# Editing a minibinder against a phage SGNH esterase domain protein

The target is an SGNH hydrolase-type esterase domain-containing protein from an uncultured Caudovirales phage. All structures and outcomes here come from computed models of the complex, and none is measured.

Target sequence: MIDCMIIGDSIAVGTHAFRPECQLVGKGGINTWQFNNTFNVELLNARTVIISLGSNDHRYLKTNQELIRVRGRIHVDAKVYWILPAGNLKASEVDIETVQEMIRKLAKTMGDTVVEIKGLSPDGIHPSGAGYRQIVRDTR

Starting design, 71 residues: MDEEDALADLFDGDGEDLRELIREFESDVKYYGRRAERSDDPETSEENRTLARQRMRILRILLRALRRVQQ

This is the structural model for those sequences.
């Protein structure tokens, strides 16, 4: 059982660059279904798990089911943080507001913490350097 | 309104997606529970118990959500 793990998409990759002592499980550009099918380790065995998923989840994906499957792989005693994807993504097939709502409701149900990105890069999707530092600070 | 029922709000329609997850998690609880019992390695046995416990926790929540959808 390791101390901390960062899982998910490109925002997880970027967060890991600012917090390299955590283990990274993830890959840029993946959606939640791809995460579950590419990184299918049965137990995400860490005391703290930081999650960034949903930014690439097109509306046909059953994101609610996939997020619950991710949560079921996390150690039962883990402290869990969800990095909320930024709103207003330009991808026409991603309903970011619905994804944000799913994450907030799942986190509330499980007693997890939602962390908002307070500093965005010009693309409006990825954190700025200050945004990544804020995420690292807020996931301790 | 019970704040613990937030997960029910993730599921709409006839509840088929919710029933699919329930079946999956029921199967997982049995699978990981049996693997924990059969493992000679204490660390592997504990990992399987942890998986079974987490799946059971979520399963209980999904079952509660199903009752609300059926009301």
């Amino acid at each position: 059982m390791i101390d901390c793990m960062i899982i998910g998409d490109s925002i997880a990759v970027g967060t890991h660059a600012f917090r390299p002592e955590c283990q990274l499980v993830g890959k840029g550009g993946i959606n939640t279904w791809q995460f579950n099918n590419t990184f299918n380790v049965e137990l995400l065995n860490a005391r703290t798990v930081i999650i960034s998923l949903g930014s690439n989840d097109h509306r046909y994906l059953k994101t609610n089911q996939e997020l619950i499957r991710v949560r079921g792989r996390i150690h039962v005693d883990a402290k869990v943080y969800w990095i909320l994807p930024a709103g207003n993504l330009k991808a026409s097939e991603v309903d970011i507001e619905t994804v944000q709502e799913m994450i907030r409701k799942l986190a509330k149900t499980m007693g997890d913490t939602v962390v908002e990105i307070k500093g965005l890069s010009p693309d409006g999707i990825h954190p700025s350097g200050a945004g990544y530092r804020q995420i690292v600070r807020d996931t301790r | 309104m019970d704040e613990e029922d937030a997960l029910a709000d993730l599921f709409d329609g006839d509840g088929e997606d919710l029933r699919e997850l329930i079946r999956e998690f029921e199967s997982d609880v049995k699978y990981y529970g049996r693997r924990a019992e059969r493992s000679d390695d204490p660390e592997t046995s504990e990992e399987n118990r942890t998986l079974a416990r987490q799946r059971m926790r979520i399963l209980r929540i999904l079952l509660r959500a199903l009752r609300r959808v059926q009301q």

The binder lays three helices against the target. On helix 1, L7 and L10 meet target N64, I68, M102, K105 and T109. Binder F11, in the following loop, joins L21 and F25 of helix 2 around target I68. Binder D17, E24 and R35 form salt bridges with target K62, R69 and E42, respectively. Helix 3 runs from the target loops carrying L43 and V76 toward target M110. This design is the first reference.

## 1. E3P, D9S, I61L

On helix 1, E3 touches target K108 and D9 forms a salt bridge with target K105. On helix 3, I61 rests on target T109.

The design ranks higher and becomes the reference. P3 contacts target T109 and makes a backbone hydrogen bond to it, S9 hydrogen-bonds to target K105, and L61 only grazes the surface. Proline often suits a helix's first turn and may help seat this one, though its effect is not isolated.

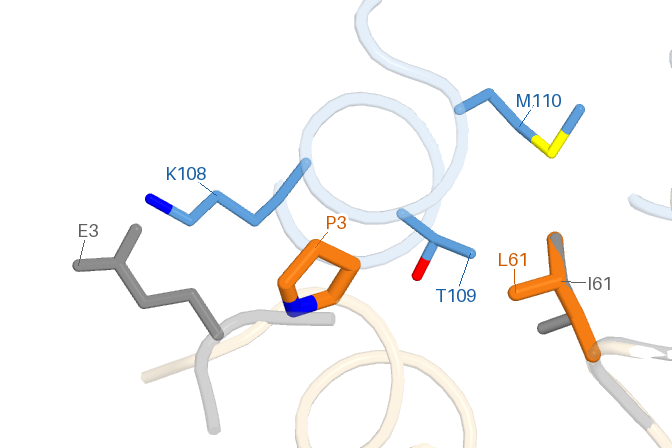
E3P and I61L near target K108, T109 and M110, with the old binder laid onto the new pose, old side chains gray, new ones orange and target residues blue. Throughout, dashed lines are the polar contacts of just the one model drawn; the text goes by what most predictions agree on, which may be fewer bonds.

## 2. A6L, L7F, S9I

All three sit on helix 1. A6 touches target K105 and K108, L7 meets target T109, and S9 hydrogen-bonds to target K105.

The result is a predicted loss. F7 reaches target I68, L106 and T109, but the hydrogen bonds at binder positions 7 and 9 disappear, and L6 touches only target K108. Extra hydrophobic bulk may be a poor trade for those bonds.

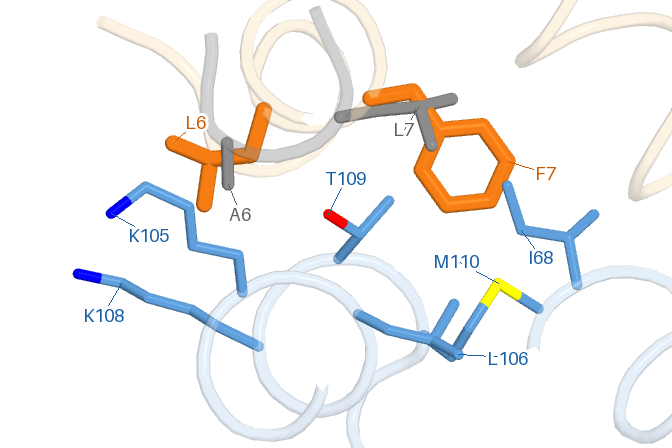
L7F and A6L beside target I68, K105, L106, K108 and T109.

## 3. L21F, F25V, R35Y

On helix 2, L21 lies against target Q65, I68 and R69, F25 touches target I68, and R35 pairs with target E42.

This design ranks far lower. F21 keeps leucine's partners, but V25 and Y35 make no lasting contact, and binder D17 loses its salt bridge to target K62. Valine is probably too short to cover target I68, one of several possible costs.

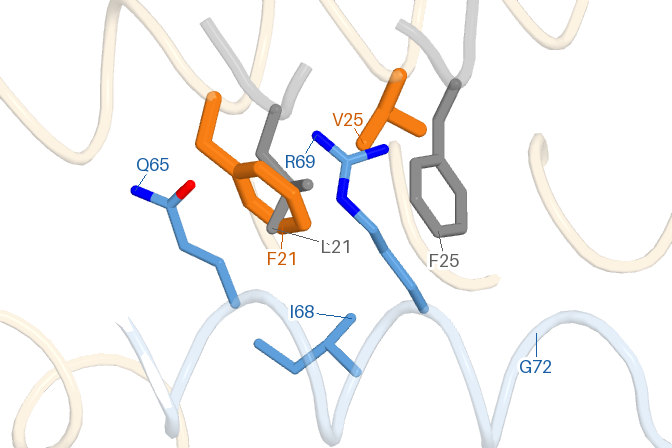
L21F and F25V facing target Q65, I68, R69 and G72.

## 4. M1F, Q54A, L61V

The N-terminal M1 brushes target K108, as L61 does target T109 and M110. Q54, on helix 3, touches target G72 and V76 and hydrogen-bonds to the backbone of target R71.

The ranking is essentially unchanged, so the reference stays. F1 settles on target K108, A54 and V61 make only glancing contact, and binder R55 gains a hydrogen bond to the backbone of target E42. New contacts may offset the loss of the glutamine, or it may contribute little.

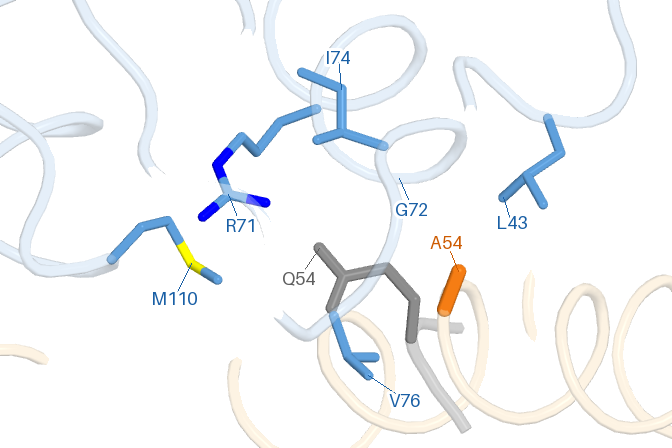
Q54A among target L43, R71, G72, I74 and V76.

## 5. L21I, F25Y, R55L

Binder L21 and F25 share target I68, while R55, on helix 3, hydrogen-bonds to the backbone of target G72.

By the score it is about a tie, and the edits are not kept. I21 touches only target R69, and L55 touches target G72 without the bond. Y25 hydrogen-bonds to the backbone of target I68, and binder E20 and D28 gain salt bridges, which plausibly balances the losses.

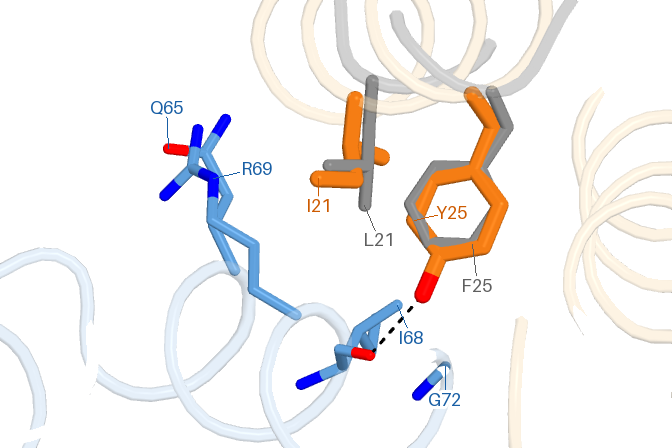
L21I and F25Y against target Q65, I68, R69 and G72.

## 6. P3Y, A6K, S9I

In the reference, P3 bonds to target T109, A6 lies against target K105 and K108, and S9 bonds to target K105.

A large predicted loss follows. Y3 touches target M110, K6 hardly reaches the target, and I9 has no stable partner. Binder L7 also loses target T109. Helix 1 seems to be displaced, perhaps by added bulk and by a lysine placed beside two target lysines.

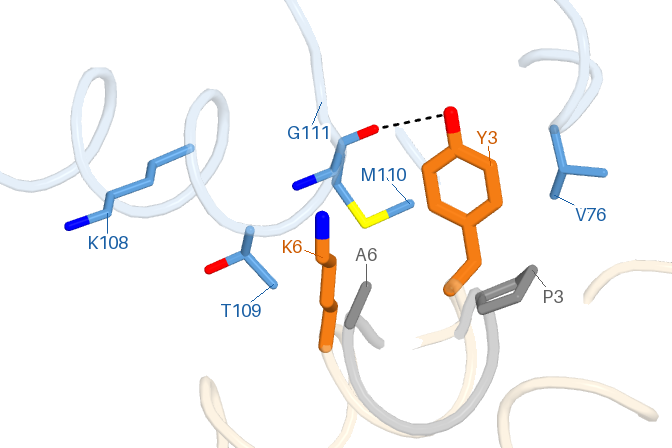
P3Y and A6K near target K108, T109 and M110, with the old binder laid onto the new pose.

## 7. P3Y, L10Q, T50Y

P3 sits on target T109. L10 contacts target M102 and K105, with a backbone hydrogen bond to target N64. T50, on helix 3, touches target L43 and H75.

The design is far inferior by the score. Q10 gives up target M102, and binder positions 3 and 7 lose their hydrogen bonds to target T109. Y50 lies on target H75 and V76. A polar amide likely suits the partly hydrophobic site less well than leucine, although P3Y, shared with design 6, may also be costly.

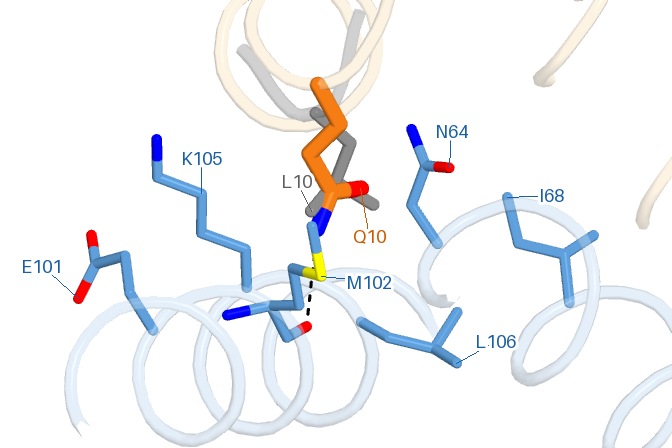
L10Q among target N64, I68, M102, K105 and L106.

## 8. S9F, F11Y, L21I

Binder S9 hydrogen-bonds to target K105, while F11 and L21 both touch target I68.

The combination ranks far below the reference. F9 touches target K105 without a hydrogen bond, Y11 adds target N64, and I21 loses target I68. Since L21I also appears in the neutral design 5, the cost may lie in the other edits, or in the absence of compensation from binder Y25.

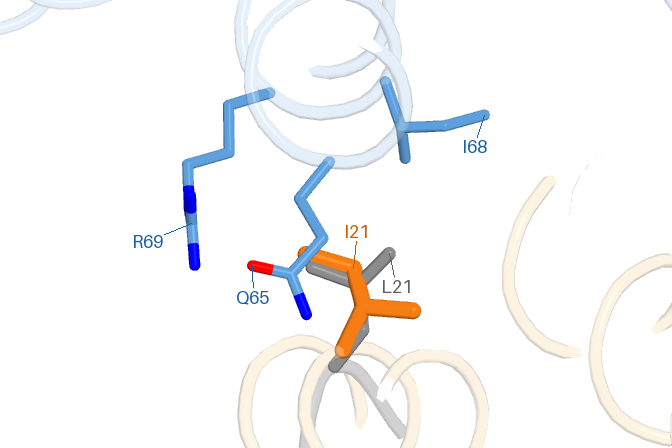
L21I beside target Q65, I68 and R69.

## 9. L7N, L21D, T50I

Each helix takes an edit. L7 meets target T109, L21 spans target Q65, I68 and R69, and T50 touches target L43 and H75.

The predicted loss is large. The binder cannot be placed reliably, so there are no contacts to interpret. Replacing two interface leucines with short polar residues probably removes much of the hydrophobic face.

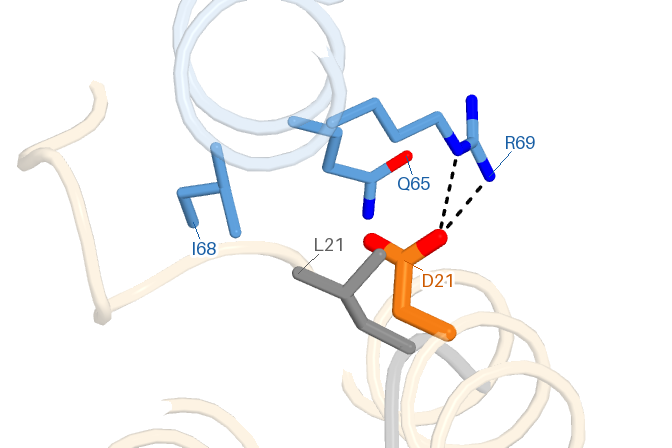
L21D with target Q65, I68 and R69.

## 10. M1Y, L21S, L51K

M1 skims target K108, and L21 covers target Q65, I68 and R69. L51, on helix 3, lies on target E42 and L43.

This design ranks much lower. S21 retains only a faint contact with target Q65, K51 loses target L43, and Y1 remains peripheral. The salt bridge from binder R35 to target E42 also goes. Serine is likely too small and polar to stand in for leucine.

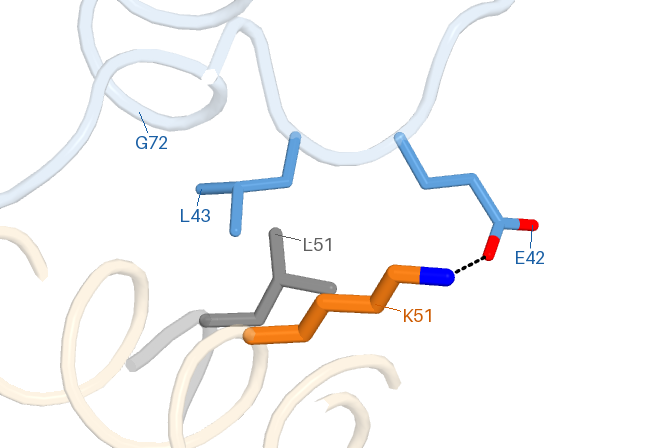
L51K near target E42, L43 and G72.

## 11. R35A, L51R, R57N

R35 pairs with target E42, and L51 touches target E42 and L43. R57, on helix 3, bonds to the backbone of target M110 but lies near the like charge of target R71.

There is no clear predicted gain or loss, and the reference stands. A35 loses contact, R51 rests on target L43, and N57 touches target V76. The R35 salt bridge appears dispensable here, though relief of repulsion at binder position 57 could mask a cost.

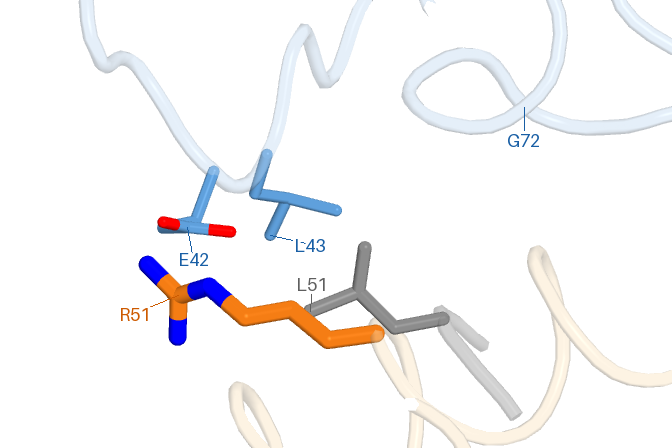
L51R near target E42, L43 and G72.

## 12. L51R, Q54H, I58M

All three lie on helix 3. L51 touches target E42 and L43, Q54 meets target R71, G72 and V76, and I58 contacts target R71 and M110.

The design is superior by the score and becomes the reference. R51 keeps target L43 and hydrogen-bonds to the backbone of target V41. H54 fits against target N45, R73, I74 and H75, bonding to the backbone at R73 and H75. M58 extends its reach to target I68 and G72.

Histidine's ring can both donate and accept hydrogen bonds, which may suit this stretch of backbone, while flexible methionine may fill space that isoleucine cannot. The credit belongs to the edits as a set.

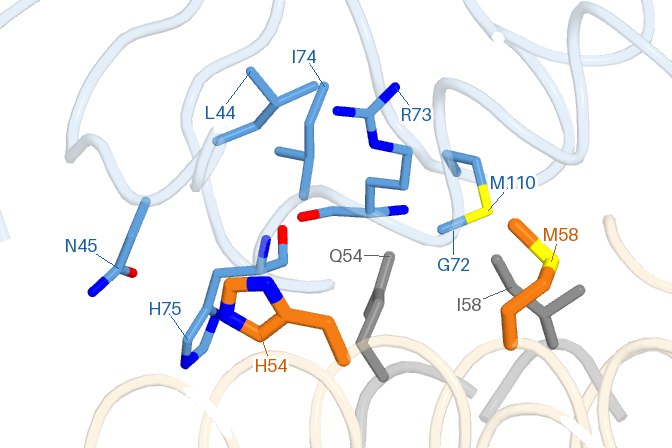
Q54H and I58M with target N45, G72, R73, I74, H75 and M110.

## 13. L10W, D17L, T50L

In the new reference, L10 nestles among target N64, M102, K105 and L106. D17, on helix 2, pairs with target K62, and T50 touches target L43 and N45.

The edits bring a large predicted loss. W10 gains target I68 but loses target M102 and the bond to target N64. L17 cannot form the salt bridge, L50 makes little contact, and binder P3 leaves target T109. Tryptophan may be too bulky for helix 1 to sit closely.

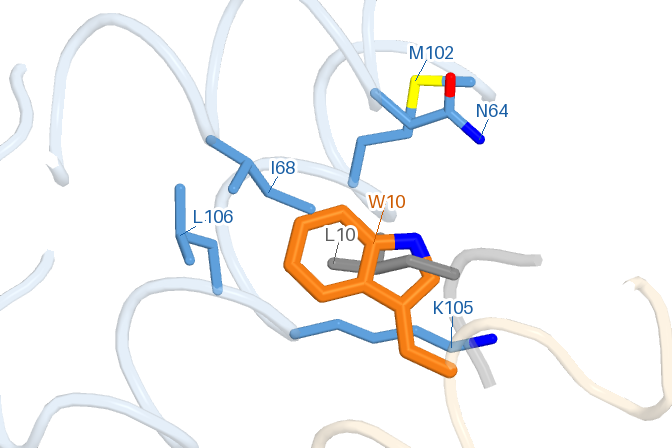
L10W among target N64, I68, M102, K105 and L106.

## 14. L10Y, E20N, R57E

L10 occupies the site beside target M102, E20 on helix 2 has no regular partner, and R57 now touches target V76.

The design ranks lower. Y10 keeps leucine's neighbours and adds target I68, E57 bonds to the backbone of target V76, and N20 stays free. However, binder P3 and A6 lose target T109 and K108, respectively. The larger ring may gain local contact at the expense of the start of the helix.

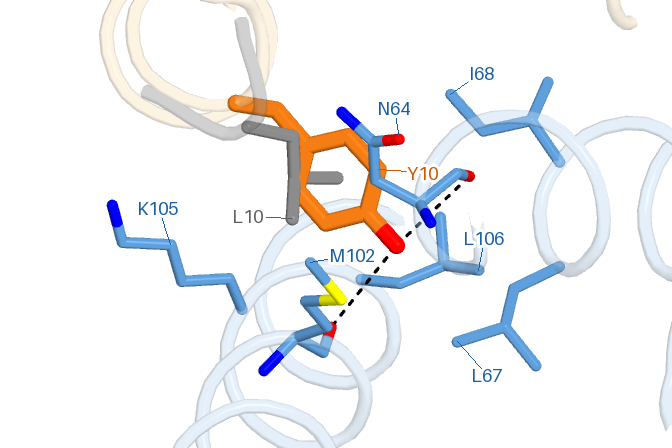
L10Y among target N64, L67, I68, M102, K105 and L106.

## 15. S9P, L10F, T50A

S9 makes a backbone hydrogen bond to target K105, L10 contacts target N64, M102, K105 and L106, and T50 meets target L43 and N45.

By the score, the result is far inferior. P9 and A50 scarcely touch the target, F10 loses target K105 and L106, and binder L7 loses its bond to target T109. Unlike P3, this proline falls late in helix 1, where it probably distorts the backbone.

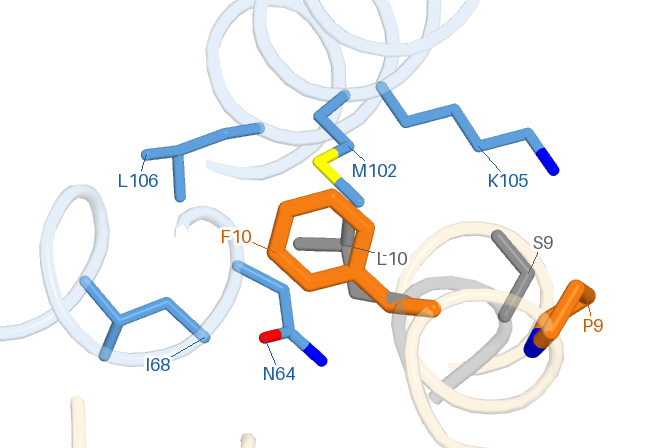
L10F and S9P beside target N64, I68, M102, K105 and L106.

## 16. A6L, R51E, R55Q

A6 touches target K108, and R51 engages target V41 and L43. R55 shares a backbone hydrogen bond with target G72, close to the positive target R73.

This set ranks far lower. Q55 removes the like-charge pairing, but E51 trades its partners for target N45. L6 still touches target K108, while binder P3 and L7 lose their bonds to target T109. Changes at both ends of the interface suggest a shifted pose that outweighs any relief of repulsion.

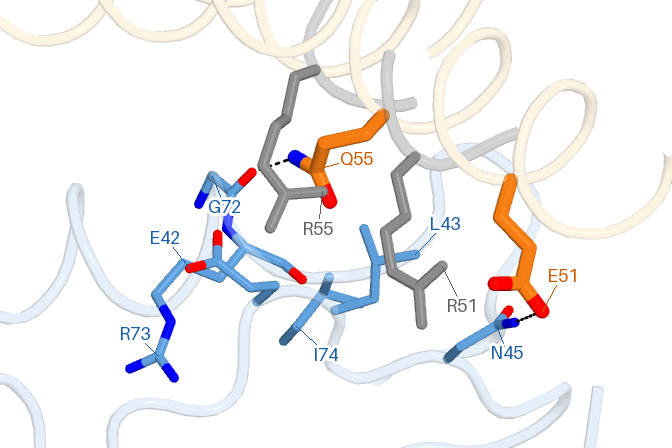
R55Q and R51E near target E42, L43, N45, G72 and R73, with the old binder laid onto the new pose.

## 17. L10W, D17Y, R51Y

L10 sits by target M102 and L106, D17 pairs with target K62, and R51 bonds to the backbone of target V41.

The outcome is a large predicted loss. All three aromatics find contacts, but the salt bridge and the hydrogen bonds from binder positions 10 and 51 vanish. Binder P3 and L7 also lose their bonds to target T109. As with the other aromatic variants, a large residue at position 10 may unseat helix 1.

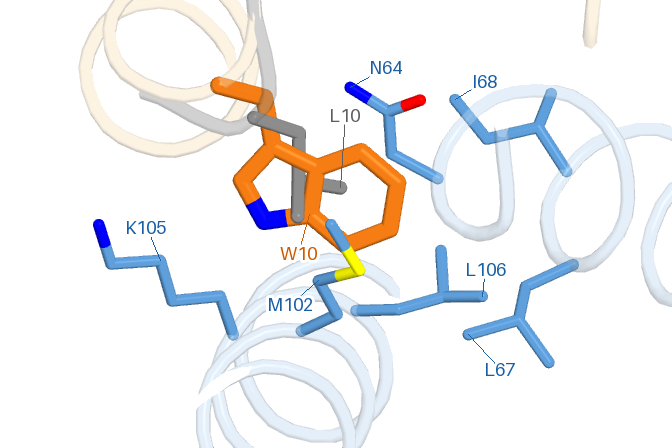
L10W with target N64, L67, I68, M102, K105 and L106.

## 18. G15A, T50I, R60I

Neither G15, in the first connecting loop, nor R60, on helix 3, contacts the target consistently. T50 touches target L43 and N45.

The design ranks about level with the reference and is not carried forward. I50 keeps the same partners, and A15 and I60 stay off the interface, though binder S9 loses its bond to target K105. Isoleucine shares threonine's branched shape, which may explain the tolerance.

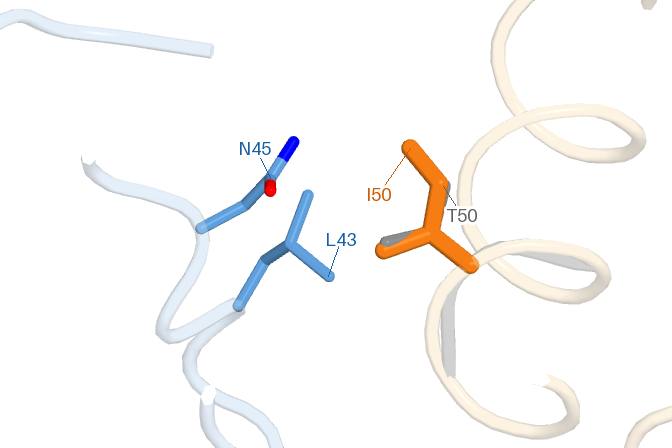
T50I beside target L43 and N45.

## The final design and what the target favors

Design 12 is the best overall and ranks higher than the start, with a confidently predicted interface. It carries E3P, D9S, L51R, Q54H, I58M and I61L.

Final sequence: MDPEDALASLFDGDGEDLRELIREFESDVKYYGRRAERSDDPETSEENRTRARHRMRMLRLLLRALRRVQQ

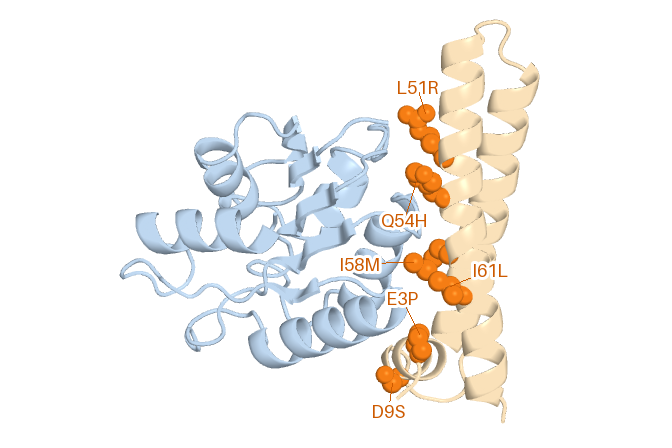
The final complex, with the target pale blue, the binder pale orange and side chains that differ from the start as orange spheres.

Because edits always come in groups, preferences at single positions are inferences. The predictions favor a hydrophobic centre, with binder L7, F11, L21, F25 and M58 around target I68, and L10 against target M102 and L106. Leucine is favored at binder position 10, where every design with an aromatic or glutamine ranks lower. Position 21 appears to need an aliphatic side chain and position 25 an aromatic one.

Along target K105, K108 and T109, the models favor compact binder residues: P3, A6 and S9. On helix 3 they favor side chains that hydrogen-bond to the target backbone, R51 and H54, together with M58. Binder position 50 accepts threonine or isoleucine, and D17 may be worth keeping opposite target K62.

The predictions argue against bulk along helix 1, proline late in that helix, polar replacements for the central leucines, and an acid at binder position 51. Added contacts tend not to pay when helix 1 also loses its modelled hold on target T109.